# Mutations of a minibinder against elongation factor P hydroxylase

A tryptophan set between two tyrosines in a loop is the most distinctive residue of this site on elongation factor P hydroxylase from Cellvibrionales. The binder has 63 residues. All structures and binding changes come from a computational model rather than from measurement.

Target sequence: MPSLSSAAELATEIEIADRICAVFDRCFSAREGLDTRLCGGHPEPFYRPAGEEYSYHRVEFTLDYPASALHEAAHWCVAGAARRQQPDYGYWYAPDGRTEAQQQLFEQVEVKPQAMEWIFSRACGLRFRVSADNLAQGLGPSDAFKAAIFEQVQTYCRQGLPDRAGKFASALAVEFGRPQPLSERLYQLADLS

Starting binder: SREERRRERLEQAEEIAEFFREEAEENGQEADIEIYEDEDGDIEVLVKLTDGNSVQIIWIDVN

Modelled complex:
């Protein structure tokens, strides 16, 4: 018999993920040339351009996890127009682990979306954790990677977010009743321990 | 300067492209690589790797 705490925690996460999707869809559905929706309930992430099955674009995220919803939304916010016209399996992962050079490229690619994800997480009142997909070697994200994400967040706080990300972050803060998330003092490097 | 930073990013994009061309050749894959400037002024590198019936798509954001 599952514990009541576990069942209550799952229901709460589903509600949070649903609210995140609702905010995303309010920001980006039915917009000329951008009609995009954030969709949970999938075994793995996938960006599905509008086509025969759906007349709108779909950002599909894993199951009902709020962190997954924000992670995929952040990648979508970084993605340029050409990228958004193609199916995208998310970040390509080496099945046998990455070489050192591949890991450096992975970390470069992830700095901006994970900085955005941290800002989105603060807007929702959720904890952000750095993702490093190459954990098969028993090591977490590098200190250099964490520092780069932190500096990128500080840059976004000083200069603003790109248009889609800024709209979403602001809307999340309103939905969750949280302060404006683009304030440098809200983020500490130690938060990424 | 902004123009100097953009030029540096384009040079970096070409280095990334060459890295993947060499990787693909070593692995017996075909590489189709394109470089884009997106609407935010960032440089993105598309890497499509084809290995028989399998296709891998990797997008790299140049900083």
């Amino acid at each position: 018999m599952p514990s009541l705490s576990s069942a209550a925690e799952l229901a709460t996460e589903i509600e949070i993920a649903d609210r995140i999707c609702a905010v995303f869809d309010r920001c980006f559905s039915a917009r000329e040339g951008l009609d995009t929706r954030l969709c949970g309930g999938h075994p793995e992430p996938f960006y599905r351009p509008a086509g025969e099955e759906y007349s709108y674009h779909r950002v599909e995220f894993t199951l009902d996890y709020p962190a997954s919803a924000l992670h995929e939304a952040a990648h979508w916010c970084v993605a340029g127009a050409a990228r958004r016209q193609q199916p995208d399996y998310g970040y390509w992962y080496a099945p046998d682990g990455r070489t050192e050079a591949q890991q450096q490229l992975f970390e470069q690619v992830e700095v901006k979306p994970q900085a955005m994800e941290w800002i989105f997480s603060r807007a929702c009142g959720l904890r952000f954790r750095v993702s490093a997909d190459n954990l098969a070697q028993g090591l977490g994200p590098s200190d250099a990677f964490k520092a780069a994400i932190f500096e990128q967040v500080q840059t976004y706080c000083r200069q603003g977010l790109p248009d889609r990300a800024g709209k979403f972050a602001s809307a999340l803060a309103v939905e969750f009743g949280r302060p404006q998330p683009l304030s440098e003092r809200l983020y500490q490097l130690a938060d990424l321990s | 300067s902004r123009e100097e930073r953009r030029r540096e990013r384009l040079e970096q994009a070409e280095e990334i492209a060459e890295f993947f061309r060499e990787e693909a050749e070593e692995n017996g894959q075909e590489a189709d690589i394109e470089i884009y400037e997106d609407e935010d002024g960032d440089i993105e590198v598309l890497v499509k790797l084809t290995d028989g019936n399998s296709v891998q798509i990797i997008w790299i954001d140049v900083n």

Each mutant is built on the baseline, the best design so far, and compared with it. Mutations always refer to the binder. The starting design has no reliable bound position.

## 1. I60W/N63D

For I60W/N63D, the predicted outcome is a loss of affinity. The pair enlarges a side chain in strand 3 and adds negative charge at the C terminus. Neither version docks convincingly, so contacts cannot explain the loss. The baseline stands.

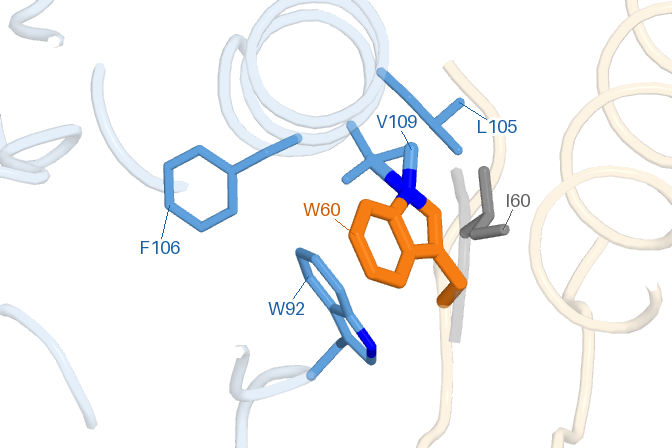
I60W near target W92, L105 and V109, with the old side chain gray, the new one orange and target residues blue. In every panel, a dashed line is a polar contact in that particular model; the text counts only contacts that most of the models share.

## 2. E44D/I57M

Under E44D/I57M, predicted affinity moves sharply upward, and a defined complex appears. D44, in strand 2, rests against target G80 and hydrogen-bonds to the backbone of target G80 and R83. A short carboxylate plausibly suits backbone amides near the start of a helix. M57, in strand 3, makes no lasting contact, although an indirect contribution is possible. Both mutations enter the baseline.

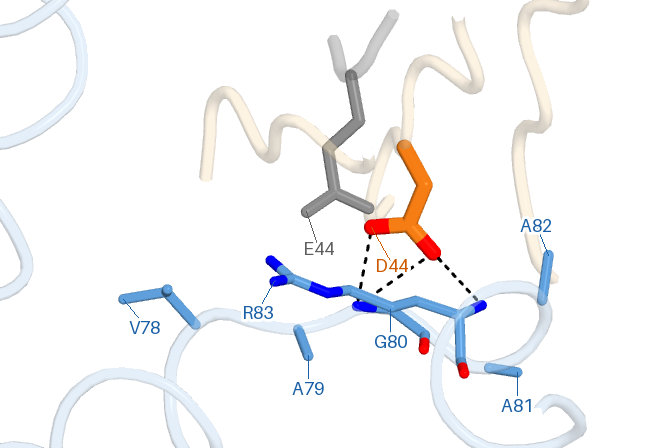
E44D beside target residues V78 to R83.

## 3. F19L/D61M

With F19L/D61M applied, binding is presumably much reduced. In the baseline, F19 of helix 1 lies against target W92, A101, Q102 and L105, while D61 of strand 3 meets target V78 and A79 and forms a salt bridge with target R83. The mutant has no dependable pose and is dropped. Losing the broad aromatic face, the charge pair or both could be responsible.

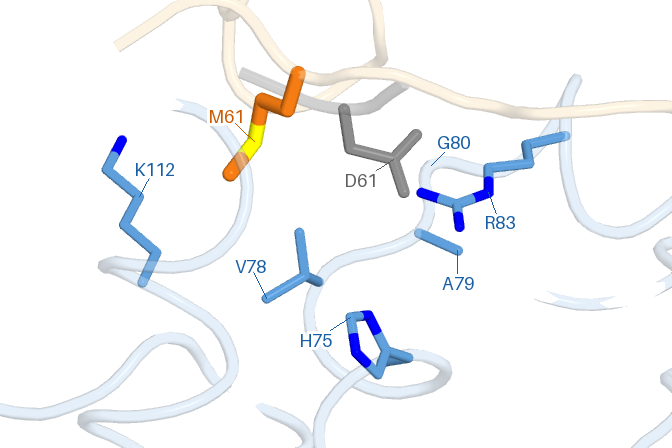
D61M with target H75, V78, A79 and R83.

## 4. E23D/D42L

Relative to the baseline, E23D/D42L is predicted to favor complex formation. Shortening residue 23, in helix 1, preserves its hydrogen bond to target Q102. In strand 2, D42 only grazes target A79, G80 and R164, whereas L42 settles against G80, whose exposed backbone may suit a nonpolar cover.

D44 also gains a hydrogen bond to the target A82 backbone. D61 gains one to target H75, but leaves target A79 and approaches the like-charged target E110. Both mutations are carried forward.

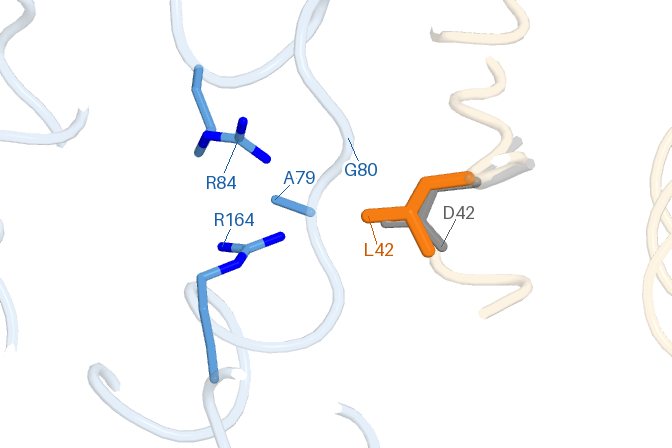
D42L near target A79, G80, R84 and R164.

## 5. F20K/D44Q

Predicted affinity for F20K/D44Q goes down steeply, and no credible pose remains. Lysine puts a charge where F20, in helix 1, packs against target W92 and L105. Glutamine replaces the carboxylate bonded to the backbone of target G80, A82 and R83 with a longer, neutral group. Either could be costly, and the baseline stays.

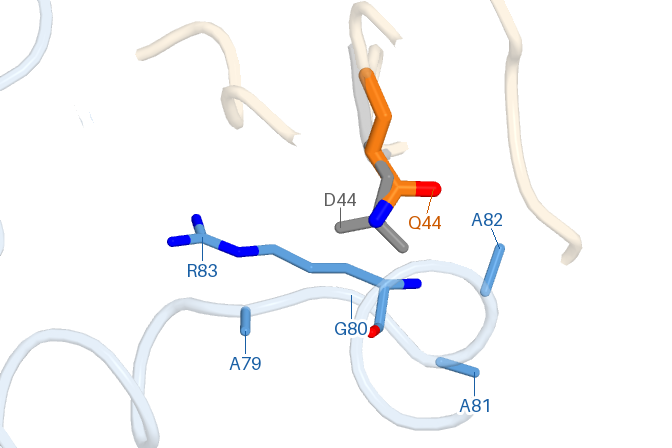
D44Q beside target residues A79 to R83.

## 6. L42D/D44E

The expected outcome of L42D/D44E is a large loss of affinity. D42 gives up the leucine's packing on target G80 and merely brushes target K112. E44 forms a salt bridge with target R83, but of the three backbone partners keeps only G80.

The binder shifts: I16 reaches target L105, E39 takes over the bond from D38 to the target A81 backbone, and D61 loses target H75. The new charge pair apparently cannot offset the disrupted fit, and the mutant is discarded.

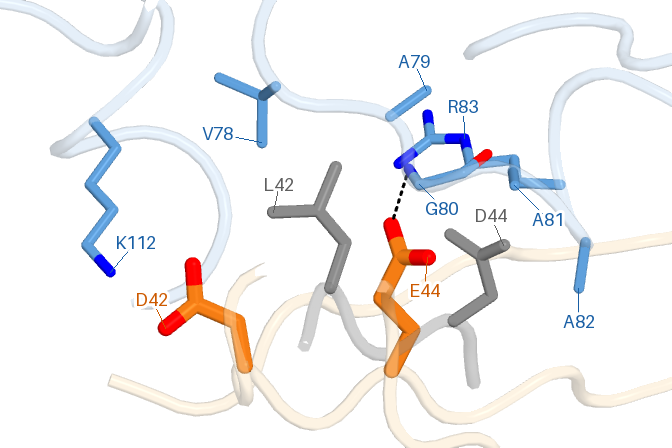
D44E and L42D with target G80, R83 and K112.

## 7. D44T/Q56Y

Under D44T/Q56Y, modelled affinity falls a long way, leaving the binder without a trustworthy placement. Threonine is uncharged and probably cannot reproduce the backbone bonds of D44. Tyrosine removes the amide of Q56, a strand 3 residue that lies against target Y93 and hydrogen-bonds to its backbone. The two effects cannot be separated, and neither mutation is kept.

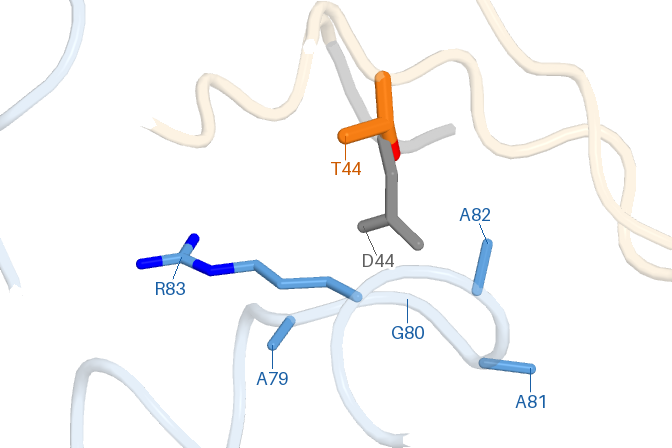
D44T next to target G80, A82 and R83.

## 8. S54G/D61S

With S54G/D61S applied, binding is predicted to be enhanced. Loop residue 54 stays clear of the target in both forms. S61 remains against target V78 and exchanges the salt bridge with target R83 for a hydrogen bond, while losing target H75 and P113. Elsewhere, D44 loses its bond to target A82, and N63 its packing on target V78.

Removing the negative charge near target E110 may outweigh these losses, though glycine could also ease the binder's loop. This mutant becomes the baseline.

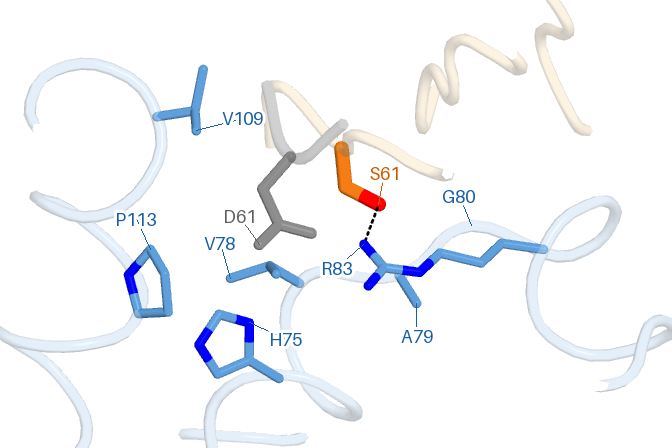
D61S among target H75, V78, R83 and P113.

## 9. E22A/M57T

In the model, E22A/M57T seems to leave complex formation essentially unaffected. Neither position, in helix 1 and strand 3 respectively, engages the target steadily before or after, which may explain the tolerance. The baseline is retained.

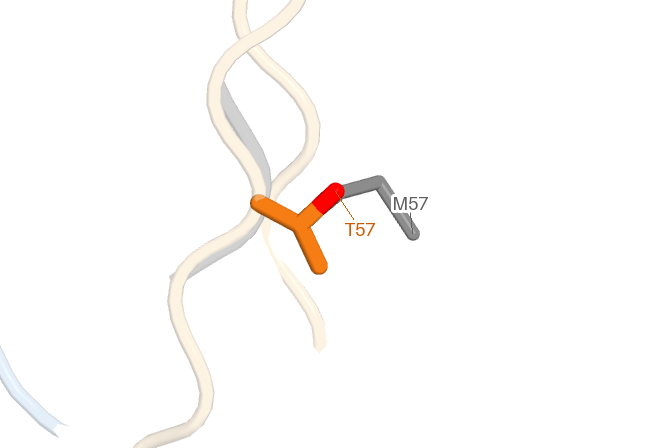
M57T, with no target residue close enough to draw.

## 10. R2K/Q12E

Predicted affinity for R2K/Q12E stays about the same. Both positions are in helix 1, and residue 2 makes no persistent contact. E12 turns a glancing contact with target Q108 into a hydrogen bond, perhaps one too exposed to water to add much. The pair is not adopted.

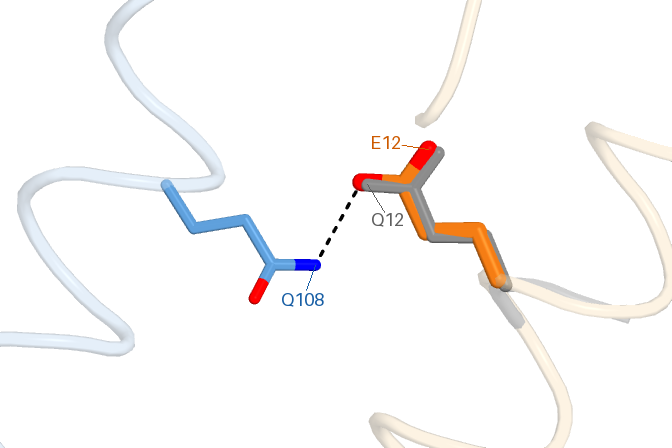
Q12E with target Q108.

## 11. D38Y/I58A

For D38Y/I58A, the computed outcome is a severe loss of affinity, with no reliable complex. D38, in strand 1, sits against target A81 and hydrogen-bonds to its backbone, a role probably ill suited to a bulky tyrosine. Alanine removes most of the strand 3 side chain that packs against target W92. Either change could account for the result, and the baseline stands.

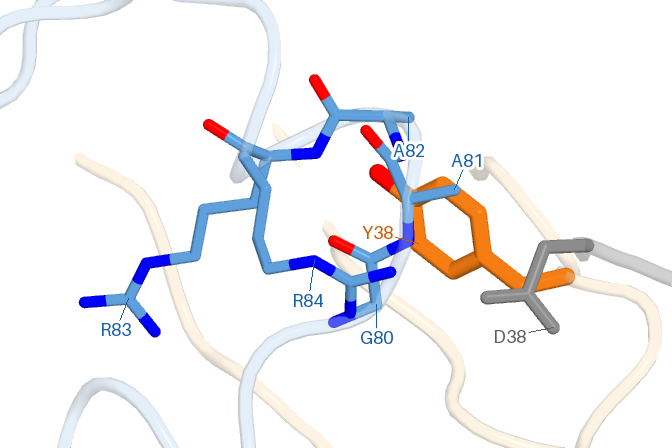
D38Y, laid onto the earlier design's pose, beside target residues G80 to R84.

## 12. E8R/I16V

Under E8R/I16V, predicted affinity hardly moves. The charge reversal in helix 1 lies outside the interface. Further along that helix, I16 packs against target V109, whereas the smaller V16 only skims target L105 and V109. Close packing here appears dispensable, but the baseline is unchanged.

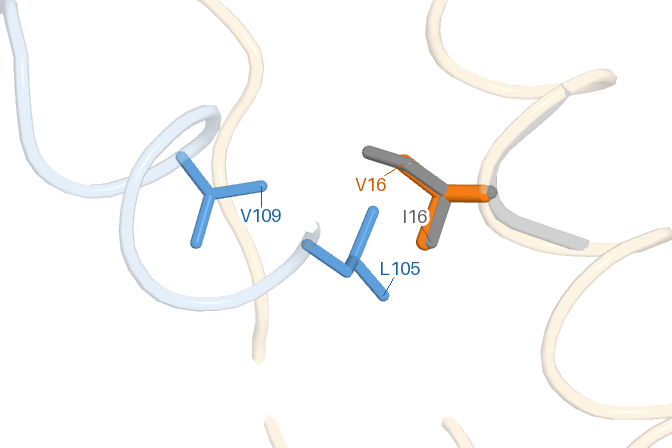
I16V near target L105 and V109.

## 13. E11A/E26V

With E11A/E26V applied, binding is presumably maintained. Two helix 1 glutamates become nonpolar, and neither position has a regular target partner in either form. Their charges seem unimportant to the interface, and the baseline stays.

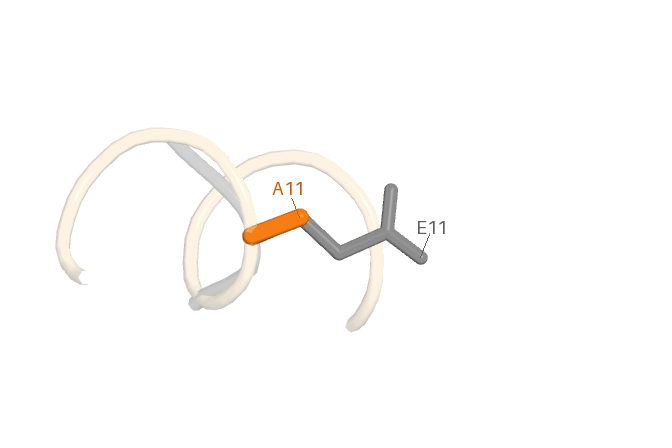
E11A, with no target residue within drawing range.

## 14. D44E/V62S

Relative to the baseline, D44E/V62S is predicted to disfavor complex formation strongly. E44 keeps the packing and backbone bonds to target G80 and R83, and loop residue 62 loses only a faint contact with target K112, so these positions' own contacts explain little.

The surroundings do change. L42 leaves target G80, S61 and N63 lose their contacts with target V78, D38 gains target G80 and A82, and N63 bonds to target K112. The longer glutamate may displace its neighbors, but V62S could contribute. The mutant is rejected.

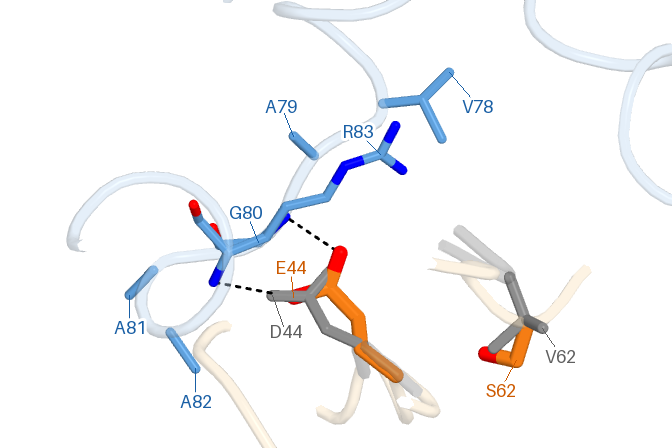
D44E and V62S with target residues V78 to R83.

## 15. Q12I/I58E

Predicted affinity for Q12I/I58E goes down. I12 loses a marginal contact with target Q108. E58 still lies against target W92 and adds a hydrogen bond to the target Y93 backbone, so lost contacts hardly explain the decline. Partly burying a carboxylate against the tryptophan may cost more than the bond repays. The baseline is kept.

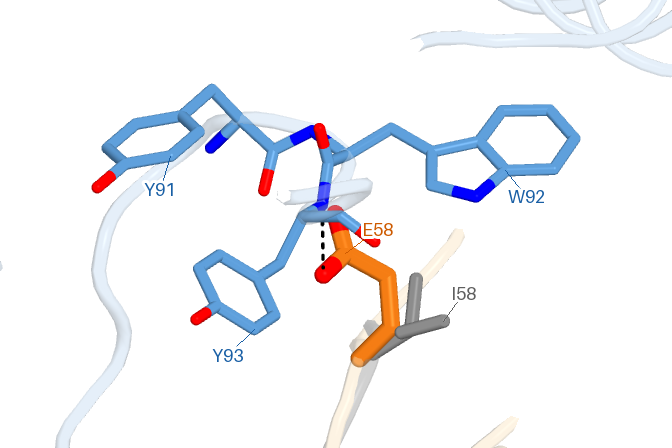
I58E with target Y91, W92 and Y93.

## The final design and what the target wants

The best design is mutant 8, which carries E23D/D42L/E44D/S54G/I57M/D61S. It has a confidently modelled interface and far stronger predicted binding than the start.

Final binder: SREERRRERLEQAEEIAEFFREDAEENGQEADIEIYEDEDGLIDVLVKLTDGNGVQMIWISVN

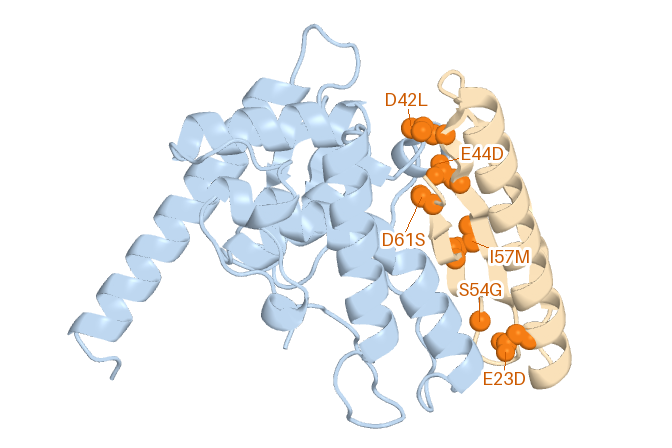
The final complex, with the target pale blue, the binder pale orange and side chains that differ from the start as orange spheres.

Because every mutant changes two residues, preferences at single positions remain inferences. The predictions favor aromatic F19 and F20 and aliphatic I58 around target W92, with the phenylalanines also covering target L105. They favor short carboxylates, D38 and D44, against the backbone from target G80 to R83, nonpolar L42 over target G80, and a small, neutral, polar S61 near target R83 and E110.

In the modelled complex, binder D23 and Q56 add hydrogen bonds to target Q102 and Y93, W59 lies across target A82, R83, Q86 and D88, and I16 and I60 meet target V109. Binder positions 2, 8, 11, 22, 26 and 57 appear tolerant.

The predictions argue against shrinking or charging the side chains around target W92, placing a bulky ring at binder position 38, and replacing binder D44 with glutamate, glutamine or threonine. An extra hydrogen bond or salt bridge does not by itself raise predicted affinity.